Q: What surface does this 69-residue minibinder cover on its target, a putative 17.5 kDa salivary peptide from Culicoidea?

Target: MKGFPRVFLFLAVMTSAALANPWGGPGACVHLINVYLEKPLLSSDYSHDADRRHVTVLRTKSQNWVITPDERYPDHYKIKHKNLGEELFESEQNWNGNYVFTWIPKTLINDGGASWKIIRISDGTYLIKNKKFNHCLWTQGTDNWVGAYAGCDNSHYYWKIHKIPCAIGET

Starting binder: MSEEMKEFQRNFKEKMRFLAKLAKTNGEDAEEIKKSMKEYKALYKKIMKAYKEGKSEELLEEFKERFFQ

Here is the predicted structure of the unmutated complex.
């Protein structure tokens, strides 16, 4: 084929942008399902204080999250609750793993605590590893507690990431 | 009381309040949550008794082993 190089360059650029953030794009959300408990990640109704809302998993419908590249930390992502606009972050507060919250003020957390590396385990299944603490998002498995811990080596740490149009998940 | 044990008590109380809230508002998960709370409260009592005897470190490690699966 005596190709049309400009056409291939245009398609390659668009393909590369899509591959750079496979969970992103206009109107793109995700649902995050813990593999061990088979329950979705949710923002809870329980706040630690005025600034920090606990997350949880429950046998209920999924909630929308938005995954975007973290410009400060290459190969890391922000994970934001779509409806609340709150960033997922790990706290240094430690009990049964580190506490994981969403940030109620909605200002950016730039110290790495709200930055997550998403590491493929198998097709559709990932570790979600915190930049600041090097811990994986985790459920303890005997209750609905979600935190982050250092093991990263069993299904308590594994999450299915299902890409979905935000308009569908919001209804 | 040591600072480590004060932090343990504070975090235990936070976790119990969190779980109680979830159990009240989430009927499908409520029995699983209540069972976990009962187990945590029993272990908490053992840890506090052992603390008075200067032996709590082993039971804190048992808590981690039992509940970090």
């Amino acid at each position: 084929m005596k190709g049309f190089p400009r056409v291939f360059l245009f398609l390659a650029v668009m393909t590369s942008a899509a591959l750079a953030n496979p969970w992103g794009g206009p109107g793109a959300c995700v649902h995050l399902i813990n593999v061990y408990l088979e329950k979705p990640l949710l923002s809870s109704d329980y706040s630690h204080d005025a600034d920090r809302r606990h997350v949880t998993v429950l046998r209920t419908k999924s909630q929308n999250w938005v995954i975007t590249p973290d410009e400060r930390y290459p190969d890391h992502y922000k994970i934001k609750h779509k409806n609340l606009g709150e960033e997922l972050f790990e706290s240094e507060q430690n009990w049964n793993g580190n506490y994981v919250f969403t940030w109620i003020p909605k200002t950016l957390i730039n110290d790495g605590g709200a930055s997550w590396k998403i590491i493929r385990i198998s097709d559709g299944t990932y570790l979600i590893k915190n930049k600041k603490f090097n811990h994986c998002l985790w459920t303890q498995g005997t209750d609905n507690w979600v935190g982050a811990y250092a093991g990263c080596d069993n299904s308590h740490y594994y999450w299915k990431i299902h890409k979905i149009p935000c308009a569908i998940g919001e209804t | 009381m040591s600072e480590e044990m004060k932090e343990f008590q504070r975090n235990f109380k936070e976790k119990m309040r969190f779980l109680a809230k979830l159990a009240k508002t989430n009927g499908e998960d409520a029995e699983e949550i209540k069972k976990s709370m009962k187990e945590y409260k029993a272990l908490y009592k053992k840890i506090m008794k052992a603390y008075k005897e200067g032996k709590s470190e082993e039971l804190l490690e048992e808590f981690k082993e039992r509940f970090f699966q």

A: It covers mostly loops, where aromatic rings lie among polar and charged side chains. All structures and binding effects here come from computation, not measurement. Each trial makes swaps in the template, the best binder so far.

Q: The first trial swaps F to Y at position 8, L to V at 19 and F to R at 68. Improvement or regression?

A: Neither; predicted binding is on par. In helix 1, Y8 adds a hydrogen bond to target W95, while the shorter V19 only grazes target D143. In the tail, R68 keeps target Y149 but loses N96 and W138.

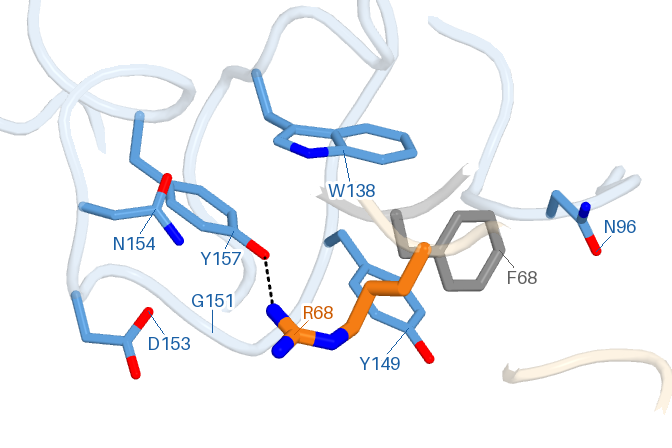
F to R at position 68, old side chain gray and new orange, with target residues including N96, W138 and Y149 in blue. Each close-up shows one of several predicted models, with close polar atoms joined by dashes; the text follows the consensus of the predictions, so the two can differ.

Q: Would binding suffer with E to Y at position 28, E to Q at 32 and F to W at 68?

A: Yes, predicted binding suffers badly, and no reliable complex emerges. In helix 2, E32 forms salt bridges with target K39 and R59, which neutral glutamine cannot do. That may contribute, but no swap is isolated.

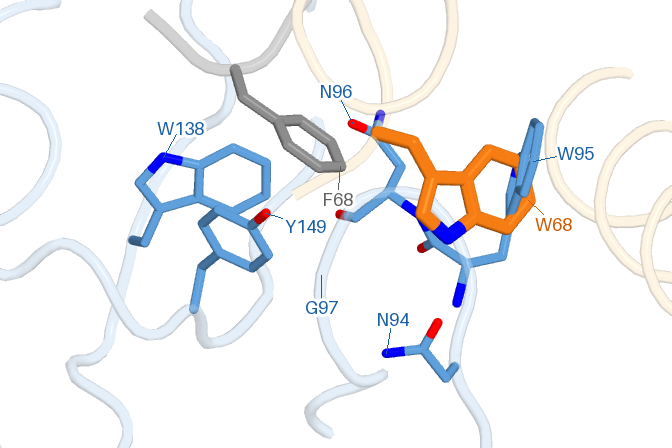
F to W at position 68, overlaid on the template's pose near target N96, W138 and Y149.

Q: Does F to M at position 68 alone loosen the binder's hold?

A: No, the modelled hold is about the same. Methionine rests against target N96 and Y149 but gives up W138, suggesting that the binder's ring is dispensable.

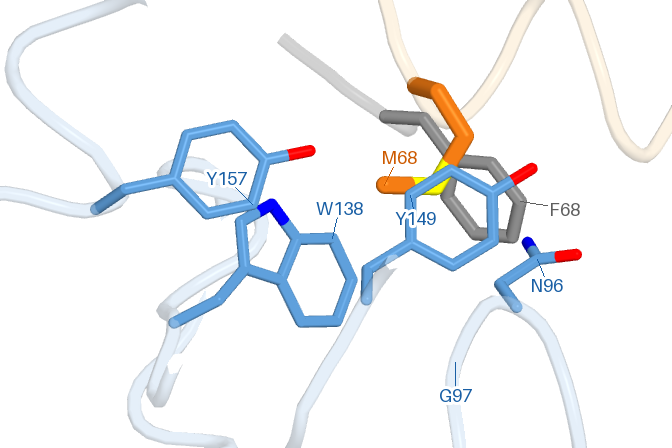
F to M at position 68, beside target N96, W138 and Y149.

Q: Gain, loss or no change from F to I at position 8, F to L at 18 and F to H at 68?

A: A large predicted loss, with no dependable placement of the binder. In the template, F8 meets target W95, and F18 nestles among target Y46, H54, T56 and W145. Smaller aliphatic side chains may fit these aromatic surfaces poorly.

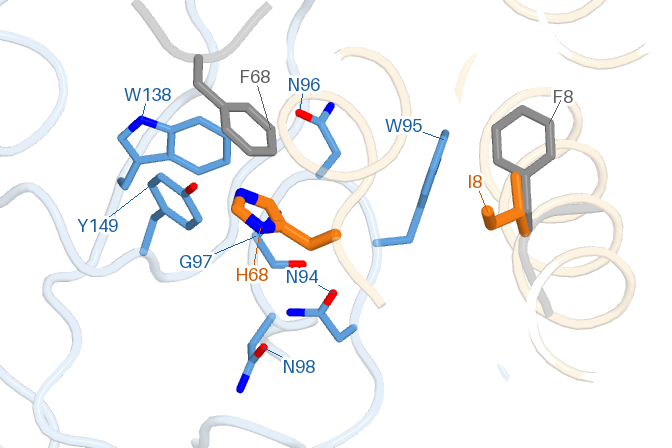
F to H at position 68 and F to I at 8, overlaid on the template's pose near target W95, N96 and W138.

Q: Is F to L at position 18, with L to H at 19 and F to Y at 67, an improvement or a regression?

A: A large computed regression, again without a trustworthy pose. The template's L19 touches target D143, and its F67 touches target Q140. Both variants carrying L18 fare badly, which casts suspicion on that swap without proving it responsible.

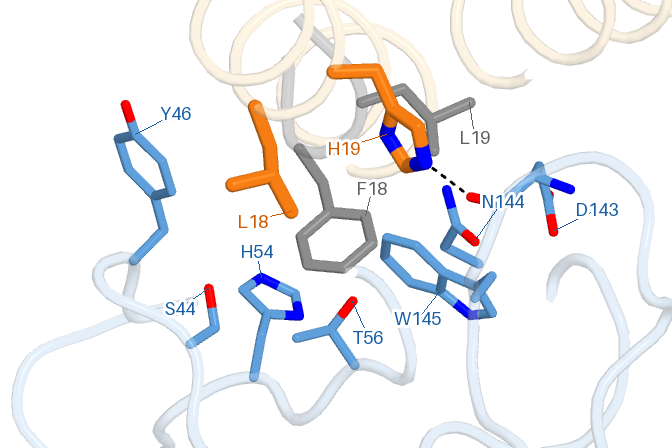
F to L at position 18 and L to H at 19, near target Y46, H54, D143 and W145.

Q: Would binding suffer from N to Y at position 11?

A: No, predicted binding improves, and this becomes the template. In helix 1, N11 hydrogen-bonds to target Q93, Y99 and the N94 backbone. Tyrosine gives up those bonds, keeps target W95 and reaches W145, while binder L60 and K64 also settle against W95. A ring probably suits the two tryptophans better than a small amide does.

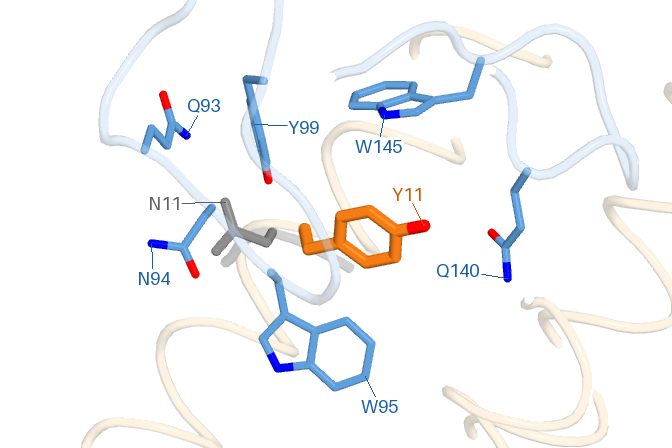
N to Y at position 11, among target Q93, W95, Y99 and W145.

Q: Do E to K at position 7, R to P at 17 and K to H at 21 weaken the hold?

A: No, the modelled hold becomes firmer, and all three helix 1 swaps enter the template. K7 hydrogen-bonds to target N94 and lies against W95. H21 adds hydrogen bonds to the target backbone at S44 and D45, while P17 largely lets go of target Y46. The new bonds may outweigh proline's usual cost to a helix, but credit belongs to the set.

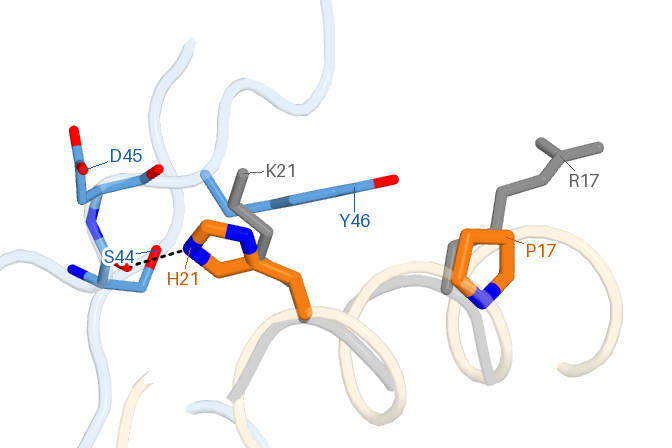
K to H at position 21 and R to P at 17, beside target S44, D45 and Y46.

Q: Gain, loss or no change from E to P at position 14?

A: A large computed loss. E14 leans on target H48 and hydrogen-bonds to Q93 and Y99, and proline does neither. A second proline so near P17 may also distort helix 1.

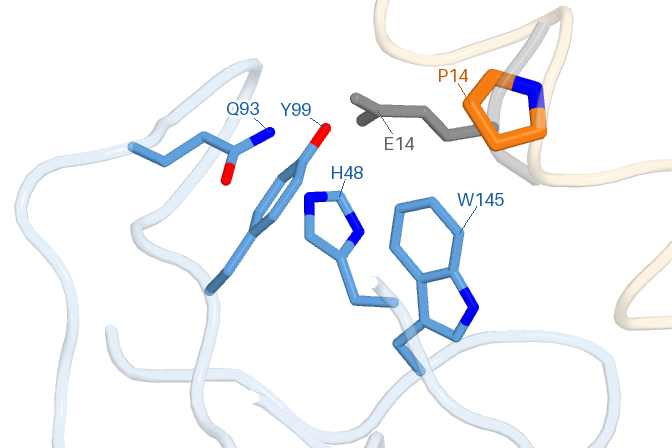
E to P at position 14, near target H48, Q93, Y99 and W145.

Q: Is E to L at position 4 an improvement or a regression?

A: A predicted regression. Near the start of helix 1, leucine sits against target W95, which glutamate scarcely reaches. Contacts elsewhere lapse, including binder Y11 with target Y99, though the contacts do not clearly explain the result.

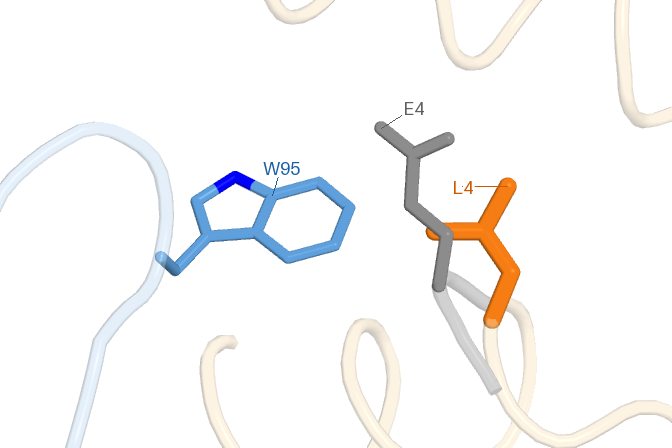
E to L at position 4, beside target W95.

Q: Would binding suffer with L to Y at position 22, N to S at 26 and F to Y at 63?

A: No, it is expected to hold steady, so the template stays. Y22 keeps target L58 and adds hydrogen bonds to S44 and D45. However, S26 in the binder's loop only brushes L58, and Y63 in helix 3 loses target W95. These changes may cancel out.

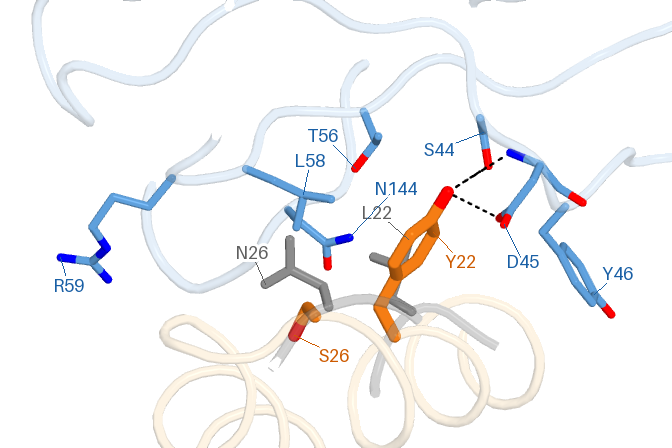
L to Y at position 22 and N to S at 26, near target S44, D45 and L58.

Q: Does E to R at position 28 reduce the hold?

A: No, the computed hold is essentially unaffected. Arginine lies against target R59, which glutamate hardly touches in this template. Charge at this end of helix 2 seems to matter little.

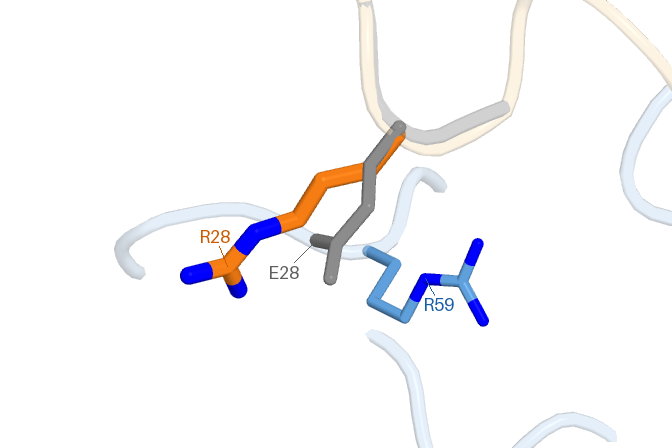
E to R at position 28, beside target R59.

Q: Gain, loss or no change from F to G at position 68?

A: No appreciable change is predicted. Glycine sheds the ring's packing against target W95, N96, W138 and Q140, while binder Q69 picks up W138. The tail may simply adapt. The template keeps F68.

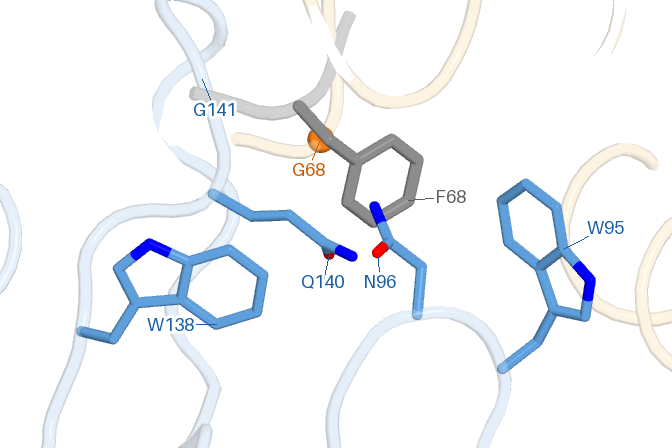
F to G at position 68, near target W95, N96, W138 and Q140.

Q: Do Y to R at position 11, P to A at 17 and N to H at 26 make an improvement or a regression?

A: A large modelled regression. A17 and H26 make much the same contacts as their predecessors. R11 hydrogen-bonds to target Y99 and the N94 backbone, as asparagine does there, but loses N144 and W145. Removing the ring is the likeliest cause, though that swap is not isolated.

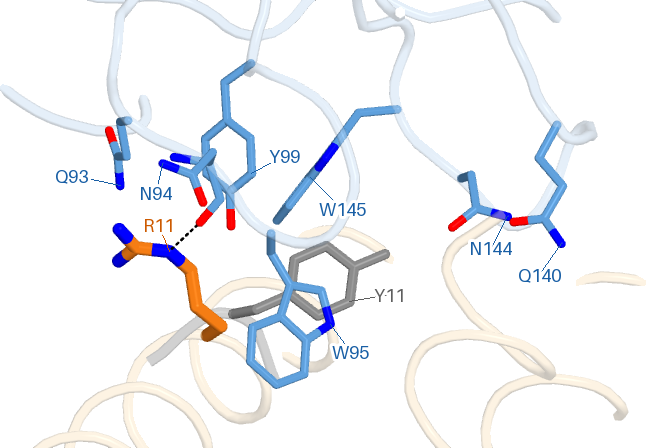
Y to R at position 11, among target N94, W95, Y99 and W145.

Q: Would binding suffer with E to V at position 4, K to W at 15 and H to Y at 21?

A: Yes, it is predicted to suffer. V4 stays at the fringe of target W95, W15 loses lysine's hydrogen bond to target N144, and Y21 loses histidine's bonds to the target backbone. The larger rings may be poor substitutes for those polar contacts.

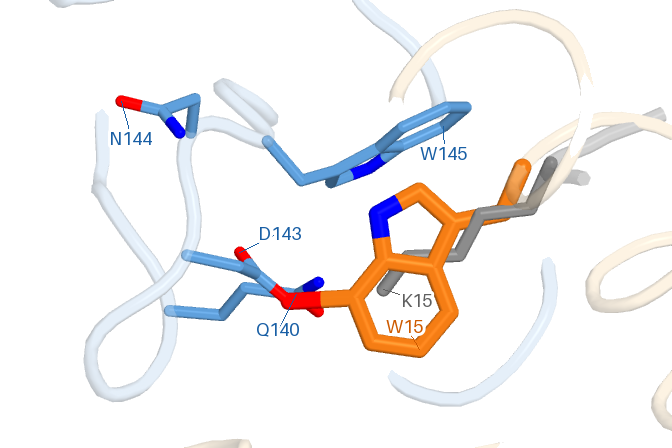
K to W at position 15, near target D143, N144 and W145.

Q: Does L to P at position 22 loosen the hold?

A: Yes, the modelled hold is reduced. Proline still touches target L58, but binder K7 slips off target W95 and binder Y11 off target Y99. Proline lacks a backbone amide hydrogen, so it may disturb helix 1.

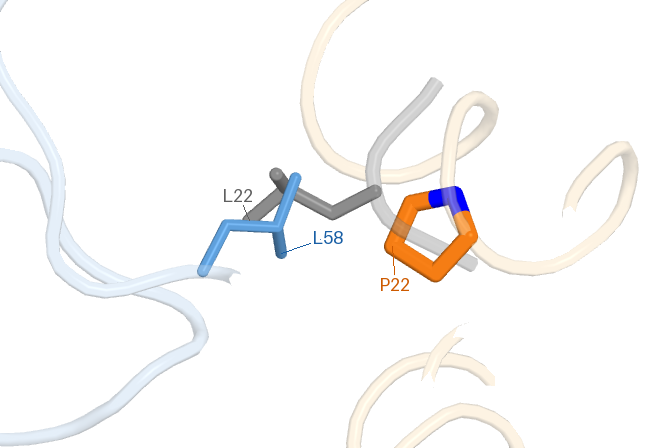
L to P at position 22 beside target L58, with the old binder overlaid on the new pose.

Q: Gain, loss or no change from Y to Q at position 40?

A: A predicted gain, and the swap joins the template. In helix 2, Y40 hydrogen-bonds to target N144 and the D143 backbone, whereas glutamine only skims D143. The contacts do not explain this gain.

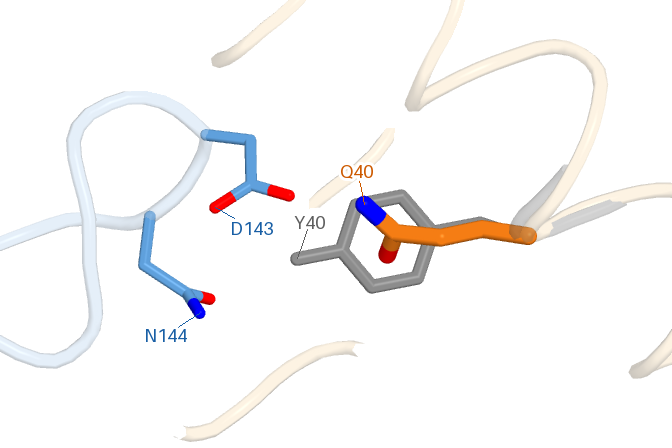
Y to Q at position 40, beside target D143 and N144.

Q: Which design is best overall?

A: The one carrying K7, Y11, P17, H21 and Q40. It ranks far above the start in predicted binding, and its interface is modelled with confidence.

Final binder: MSEEMKKFQRYFKEKMPFLAHLAKTNGEDAEEIKKSMKEQKALYKKIMKAYKEGKSEELLEEFKERFFQ

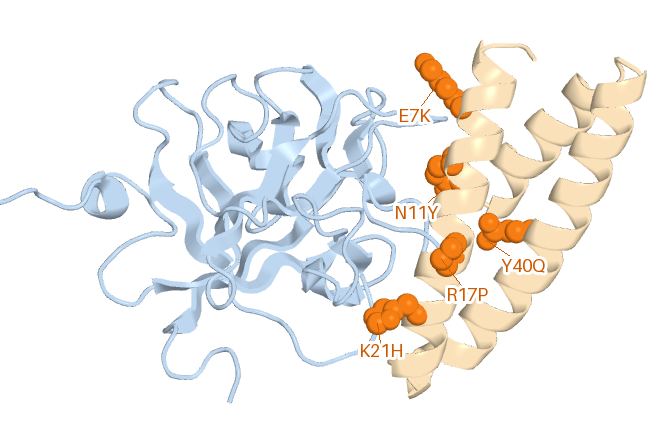
The final complex, with the target pale blue, the binder pale orange and side chains that differ from the start as orange spheres.

Q: What does this target want from a binder?

A: The predictions favor aromatic rings on helix 1: Y11 against target W95, Y99 and W145, and probably F18 against target Y46, H54 and W145. Around them, they favor hydrogen-bonding side chains, notably E14 for target Q93 and Y99. Grouped swaps also support K7, K15 and H21, which reach target N94, N144 and the D45 backbone, respectively.

Binder L22 covers target L58, and binder D29, never varied, pairs with target K39. Position 40 does better with glutamine than tyrosine, while 28 accepts arginine and 68 tolerates even glycine. The predictions argue against proline at 14 or 22, leucine at 4, and combinations that remove the ring at 11 or 18.